# Nanobody mutants against a RelE/ParE family toxin

The target was a type II toxin-antitoxin system RelE/ParE family toxin from Verrucomicrobiota.

Target sequence: MKSKPVVALPEVEADLRAAMAHYASWRPDGAEQLLAKYDETVGWIEWNPDAFPRKHGSIQRAILKQSYYLVYFRQETQRSVVLAVLDGRRDPQEIQGLLKARR

Starting nanobody, numbered sequentially along the chain: QVQLVESGGGLVQAGGSLRLSCAASGSIANFRLIGWYRQAPGKERELVAAIMRSGSTRYADSVKGRFTISRDNAKNTVYLQMNSLKPEDTAVYYCNFREKGGTIRVEPSEEYWGKGTPVTVSS

This is the structural model for those sequences.
Amino acid sequence: MKSKPVVALPEVEADLRAAMAHYASWRPDGAEQLLAKYDETVGWIEWNPDAFPRKHGSIQRAILKQSYYLVYFRQETQRSVVLAVLDGRRDPQEIQGLLKARR
Amino acid sequence: QVQLVESGGGLVQAGGSLRLSCAASGSIANFRLIGWYRQAPGKERELVAAIMRSGSTRYADSVKGRFTISRDNAKNTVYLQMNSLKPEDTAVYYCNFREKGGTIRVEPSEEYWGKGTPVTVSS
Repeated sequence: MKSKPVVALPEVEADLRAAMAHYASWRPDGAEQLLAKYDETVGWIEWNPDAFPRKHGSIQRAILKQSYYLVYFRQETQRSVVLAVLDGRRDPQEIQGLLKARR
Repeated sequence: QVQLVESGGGLVQAGGSLRLSCAASGSIANFRLIGWYRQAPGKERELVAAIMRSGSTRYADSVKGRFTISRDNAKNTVYLQMNSLKPEDTAVYYCNFREKGGTIRVEPSEEYWGKGTPVTVSS
């Protein structure tokens, strides 16, 4: 098993900015903390993407440590693609529809 | 360019211990992820252990509780302490350093491999 590089869809930028704004409203360093959680999670997906459970067909999910935010990604042969970074408390049907649109 | 040199491999009896070192020619502070992999003859290379810049670690199930990865940024060196060695741990061990990628958009990162250090565990 080899690690795979991780890339992200353009829509993930807006997802991250929204999550950062949410955390910044609670703490002065909230945006930086969220980005650090995301960066570490991406590193673990890069190291072993097979360690993460499937939640929507072939789409896998990682939890941003000590947060409500979830990273959704799919594996390709040579890379993993982050599809979304979403508040896991959102309506499950809304999340499913968003992932289907981004697939 | 960063060059990686592994050392500390050799022949050891089952139940014994070895400490592998991976010395880098430059600073390791910028590497997001540093890991050890191994490849036994006729098998695919497999994950062993990894350590993040944050200090967070993960291990393959087959080595949990027996192996410990650590890093010394001042010496630009990463270690793998291997205890309670078993014959199935016999392999060539490689270190791998991956540079910090982008934060919001993951950008291509450079990956560096050592040439490997052989470990033989006799029964």

All structures and binding effects reported here were computed rather than measured, and remain predictions however plausible they appear.

## 1. S56F/R58F

The S56F/R58F mutant's predicted affinity sank far below that of the parent sequence, here the starting design. In the parent's CDR2, S56 hydrogen-bonded to target E40, and R58 lay against target W44 and W47. The mutant could not be placed reliably on the target. Phenylalanine cannot replace the serine's hydrogen bond, and the added rings may have crowded this surface.

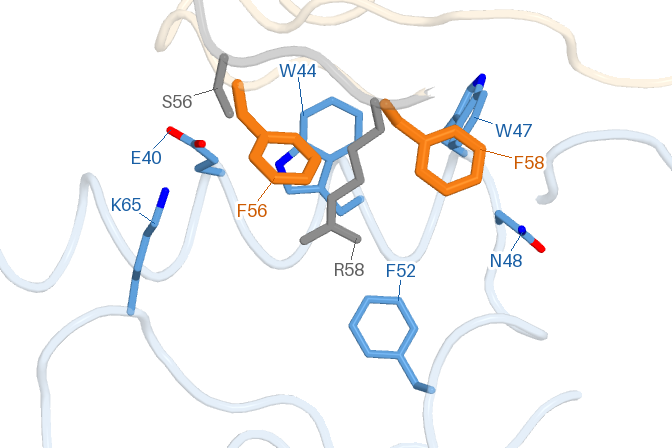
S56F/R58F laid onto the parent's pose near target E40, W44 and W47, with old side chains gray, new ones orange and target residues blue. In every panel, a dashed line is a polar contact in that particular model; the text counts only contacts that most of the models share.

## 2. M52L/G102N

With M52L/G102N, the binder was predicted to bind the target more readily. In CDR2, L52 covered the same helical patch as methionine, target E40, G43 and W44, perhaps benefiting from its lower flexibility. N102 in CDR3 made no lasting contact. Binder V106 gained a backbone hydrogen bond to target A8, although the S54 hydrogen bond to target E40 and the R98 salt bridge to target E46 were lost. Neither mutation could be credited alone, and both were carried forward.

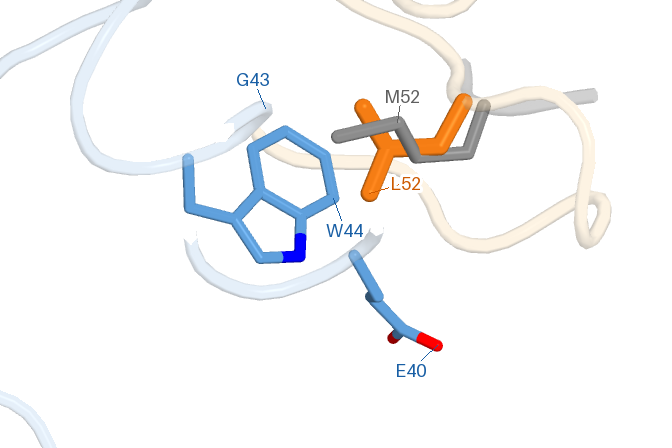
M52L beside target E40, G43 and W44.

## 3. S56Y/R58K

S56Y/R58K in CDR2 was predicted to disfavor binding. Binder S56 had hydrogen-bonded to target E40 and touched W44, whereas tyrosine only rested against E40. K58 still met target W44 and W47, but lysine lacks the flat guanidinium group that suits arginine to aromatic faces. Either difference could have outweighed the restored hydrogen bond from binder S54 to target E40.

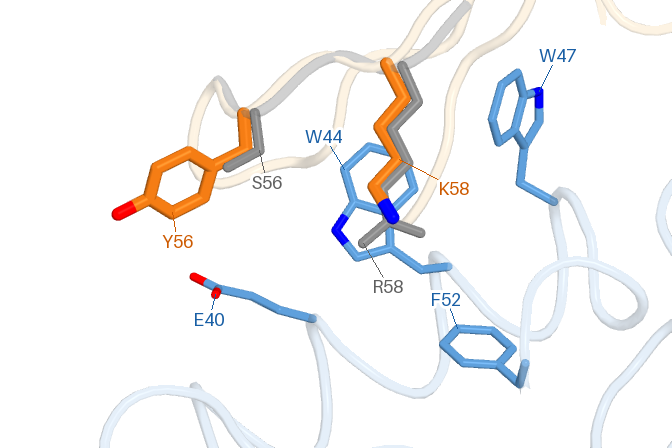
S56Y/R58K near target E40, W44 and W47.

## 4. R98I/V106L

The R98I/V106L mutant's computed affinity fell below that of the parent sequence. In CDR3, R98 had reached target K4, P5 and E46, while the shorter, uncharged isoleucine reached only E46. L106 kept valine's hydrophobic contacts with target V6, V7, Y38 and V42, and packed against A8 in place of the backbone hydrogen bond. Either the reduced reach or the lost bond might have been responsible.

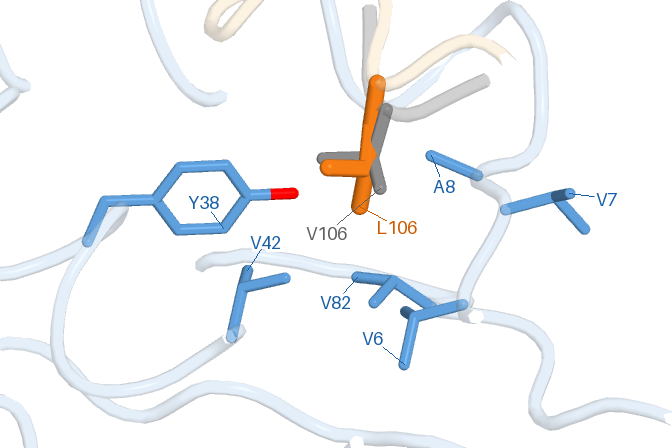
V106L among target V6, V7, A8, Y38 and V42.

## 5. V106L/S109T

Carrying V106L/S109T, the binder was expected to engage the target more readily. L106 sat between target strand residues V7 and A8 and helix residues Y38 and V42, again without the backbone hydrogen bond. Binder S109 had only grazed target E46, and threonine made no persistent contact. Binder T103 and I104 gained packing against target D39 and L35, respectively. Leucine was thus acceptable at position 106, pointing to R98I as the likelier liability in mutant 4. This mutant became the parent sequence.

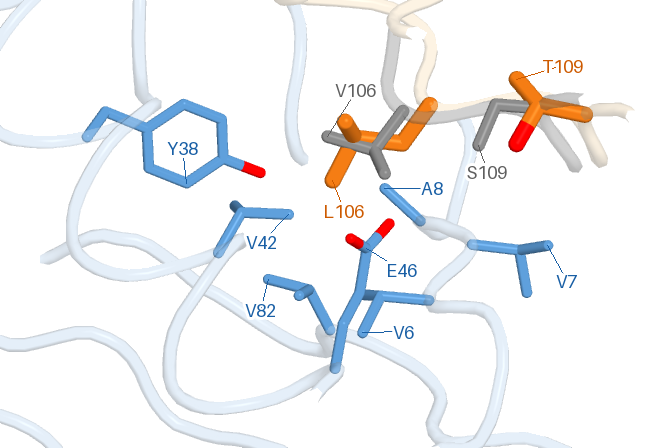
V106L/S109T with target V7, A8, Y38, V42 and E46.

## 6. S54N/R58M/K100W

Together, S54N/R58M/K100W strongly disfavored binding in the model. Binder N54 formed a hydrogen bond to target E40, and M58 retained arginine's contacts with target W44 and W47. W100 found no stable partner, whereas lysine had been marginally in touch with target D39. Binder R32, L33 and L47 lost contact with target G43, W47 and M1, respectively. Removing positive charges near an acidic helix may have loosened the interface.

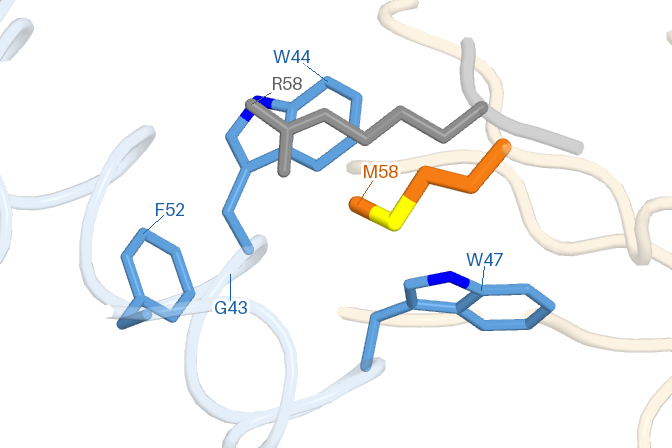
R58M beside target W44 and W47.

## 7. E99D/K100R/L106P

The predicted affinity of E99D/K100R/L106P dropped below that of the parent sequence. Binder residue 99 stayed clear of the target, and R100 gained a salt bridge to target D39. P106, however, touched only target A8, giving up leucine's contacts with V7, Y38 and V42, and binder I104 lost target L16. The short, rigid proline probably left the hydrophobic site underfilled.

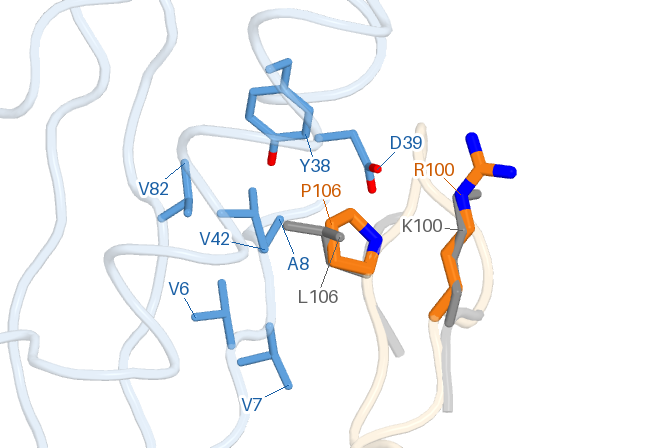
L106P and K100R near target V7, A8, Y38, D39 and V42.

## 8. R32G/L52P

With R32G/L52P, the binder was predicted to bind far less readily. R32 in CDR1 had formed salt bridges with target D39 and E46 and lain across V42 and G43, while binder L52 had covered target E40, G43 and W44. No dependable binding mode emerged for the mutant. Glycine removed the charged side chain entirely, and proline may also have distorted CDR2.

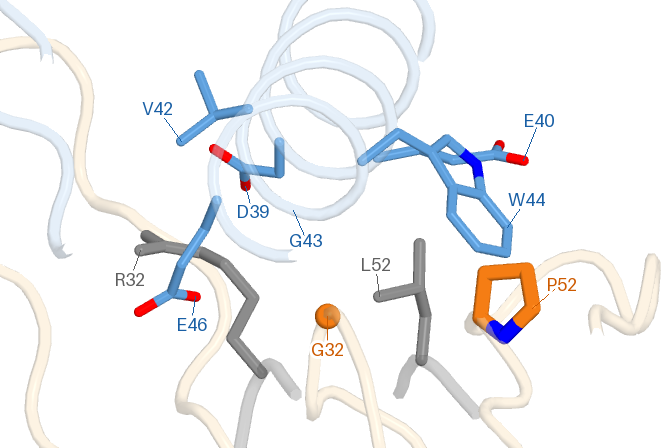
L52P and R32G near target D39, E40, G43, W44 and E46.

## 9. R53S/K100R

R53S/K100R had an essentially neutral influence on predicted binding. Binder residue 53 only brushed target D39, whether arginine or serine. R100 turned lysine's marginal contact with D39 into a salt bridge, and binder T103 gained a hydrogen bond to the same aspartate. Such exposed polar contacts may barely repay the cost of displacing water. The parent sequence was retained.

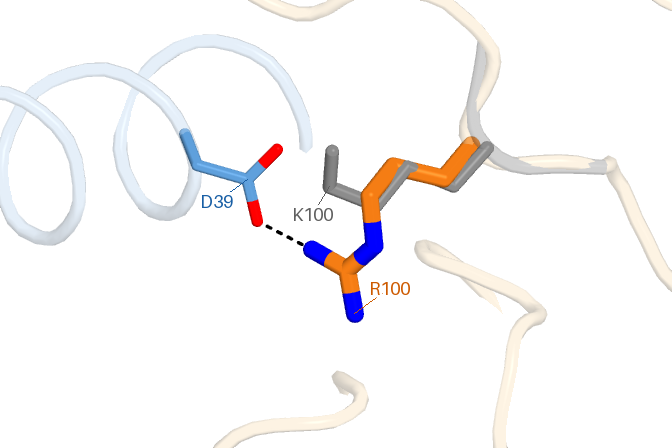
K100R beside target D39.

## 10. R53Y/R58Y/L106I

The R53Y/R58Y/L106I mutant's modelled affinity lay far below that of the parent sequence. Binder Y53 remained peripheral, and Y58 kept the contacts with target W44 and W47 while adding a hydrogen bond to E40. I106 occupied much the same site as leucine and formed a backbone hydrogen bond to target A8. Apart from binder I104 losing target L16, the contacts offered little explanation for so large a decline.

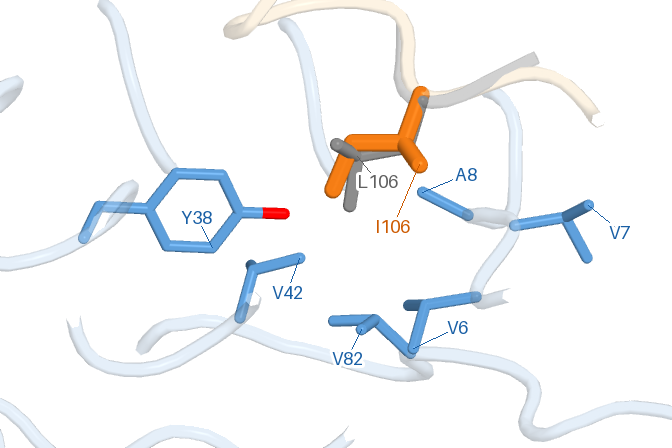
L106I among target V6, V7, A8, Y38 and V42.

## 11. Y59D/T103Y

Bearing Y59D/T103Y, the binder was expected to bind less readily. In CDR2, Y59 had only skimmed target W47, and aspartate made no lasting contact. In CDR3, T103 had fitted against target Y38 and D39, whereas tyrosine only loosely approached L16, L35 and Y38. Neighboring binder I104 also lost target L35, suggesting that the ring was too bulky to let the loop settle against the helix.

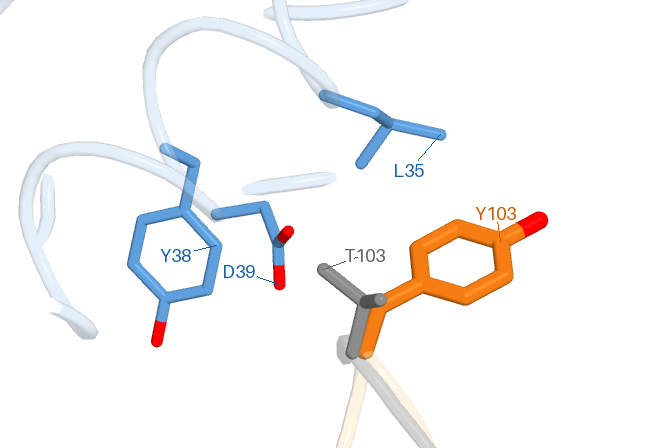
T103Y near target L35, Y38 and D39.

## 12. R58G/I104T

R58G/I104T was computed to disfavor binding. Without a side chain, binder G58 scarcely reached target W44 and W47. Binder I104 had packed against target E13, L16 and L35, but the smaller, more polar threonine kept only faint contact with E13 and L35. Both mutations reduced coverage of nonpolar surface, so either could have caused the decline.

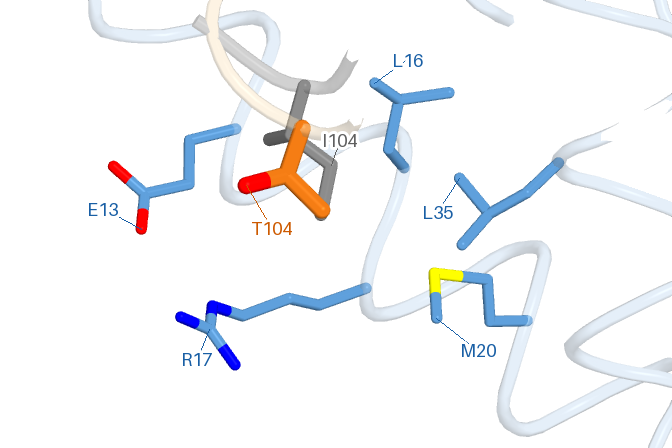
I104T near target E13, L16 and L35.

## 13. R53S/I104L/P108V

The R53S/I104L/P108V mutant's predicted affinity rose above that of the parent sequence. Binder L104 gave up target E13 but stayed against L16 and L35, a nonpolar patch suited to leucine. Binder S53 remained peripheral, and V108 held target V7 more loosely than proline had. Around target D39, binder R32 gained packing, K100 a salt bridge and T103 a hydrogen bond. CDR3 may have seated better, although no single mutation was isolated. All three entered the parent sequence.

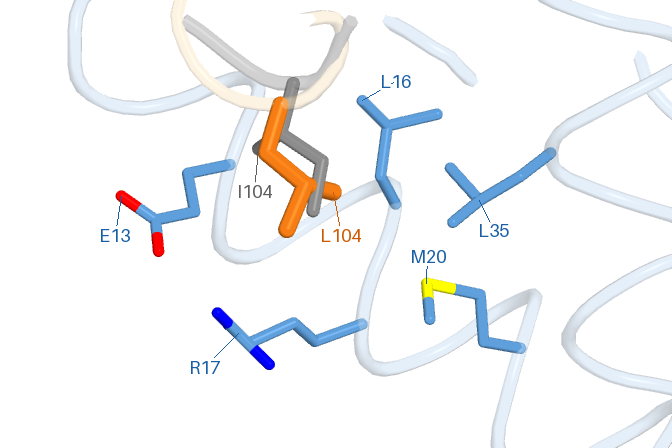
I104L near target E13, L16 and L35.

## 14. T57S/R98Q/L106I

With T57S/R98Q/L106I, the binder was predicted to engage the target much less readily. Binder residue 57 stayed at the fringe of target W44, and Q98 exchanged arginine's packing on target P5 for a hydrogen bond to S3. In this parent, L106 contacted target V6, V7, A8, Y38 and V42 and had the backbone hydrogen bond to A8, but I106 touched only V7. Binder L104 and R105 also lost packing, suggesting that CDR3 had shifted. Isoleucine had fitted this site in mutant 10, so its shape alone was an unlikely explanation.

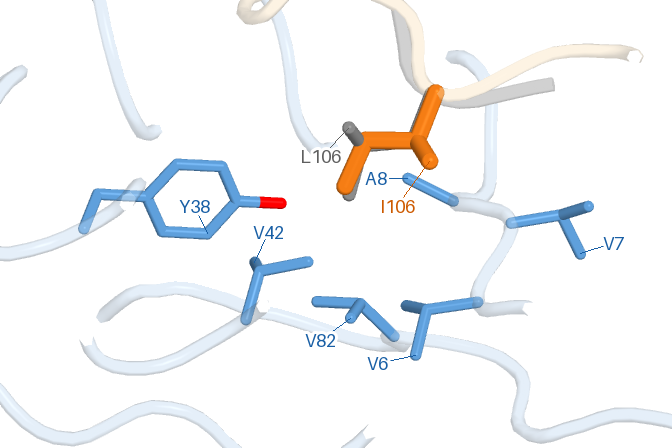
L106I near target V6, V7, A8, Y38 and V42.

## 15. K100R/E110P

K100R/E110P in CDR3 was predicted to favor binding. R100 preserved lysine's salt bridge to target D39, and residue 110 had no persistent target contact before or after. Binder R98 replaced R32 as the salt-bridge partner of target E46. The contacts did not clearly explain the gain, though proline may have stiffened the loop, and removing a glutamate may have eased repulsion from the acidic helix. Both mutations were carried forward.

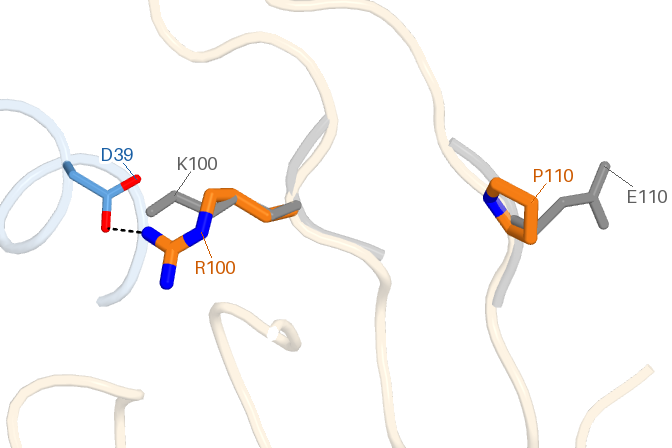
K100R/E110P, with target D39 shown.

## 16. L52Q/R98H

The L52Q/R98H mutant's expected affinity slipped below that of the parent sequence. Binder Q52 hydrogen-bonded to the backbone of target E40 and still touched W44, but lost leucine's contact with G43. Binder H98 traded the salt bridge to target E46 for a hydrogen bond and no longer reached P5. The new polar contacts apparently did not compensate for the lost packing and charge pairing.

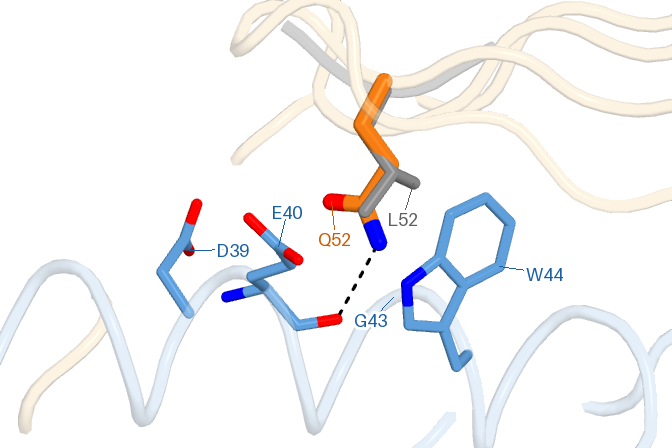
L52Q beside target E40, G43 and W44.

## 17. R98S/L106F

Carrying R98S/L106F, the binder was modelled as binding far less readily. Binder S98 offered only a hydrogen bond to target E46, losing arginine's salt bridge and its contact with P5. F106 kept target V7 and A8 and reached R79, but lost V6, Y38, V42 and the backbone hydrogen bond. Binder L104 and R105 lost packing as well. The ring may have been too large for the site between strand and helix.

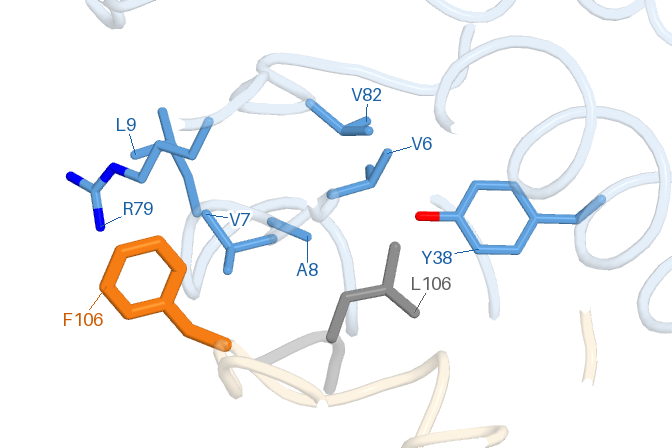
L106F near target V7, A8, Y38 and R79.

## Final design and target preferences

Mutant 15 was the best design overall, carrying M52L/R53S/K100R/G102N/I104L/V106L/P108V/S109T/E110P. Its interface was modelled with confidence, and its predicted binding far exceeded that of the starting nanobody.

Final sequence: QVQLVESGGGLVQAGGSLRLSCAASGSIANFRLIGWYRQAPGKERELVAAILSSGSTRYADSVKGRFTISRDNAKNTVYLQMNSLKPEDTAVYYCNFRERGNTLRLEVTPEYWGKGTPVTVSS

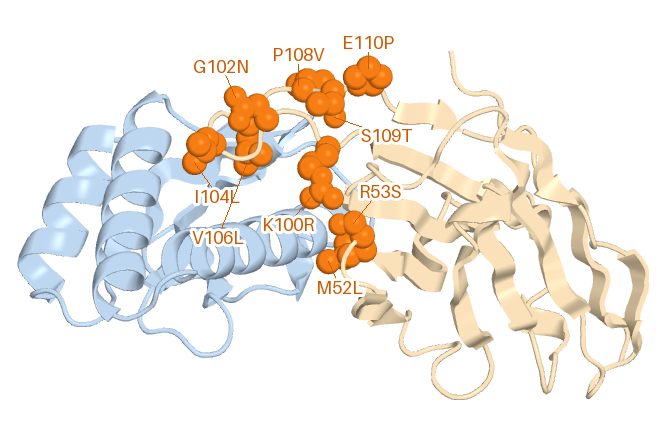
The final complex, with the target pale blue, the binder pale orange and side chains that differ from the start as orange spheres.

The predictions favored medium-sized aliphatic side chains at the main packing sites. Binder L106 sat between target V6–A8 and Y38/V42, with a backbone hydrogen bond to A8. Binder L104 covered target L16 and L35, and binder L52 covered target G43 and W44. Target W47 was met by binder L33, L47, A50 and R58.

The target's acidic residues were best matched by arginines and small hydroxyl side chains. Binder R32 and R100 paired with target D39, R98 with E46, and R105 with E13, while binder S56 and T103 hydrogen-bonded to target E40 and D39, respectively.

Every mutant that replaced binder R58 or R98 was predicted to bind less well, although each carried other mutations. With the same caveat, the predictions argued against aromatic residues at binder positions 56, 103 and 106, proline at 52 or 106, polar residues at 52 or 104, and glycine at 32. Overall, they favored snug aliphatic packing and retained arginines over added bulk or extra hydrogen bonds.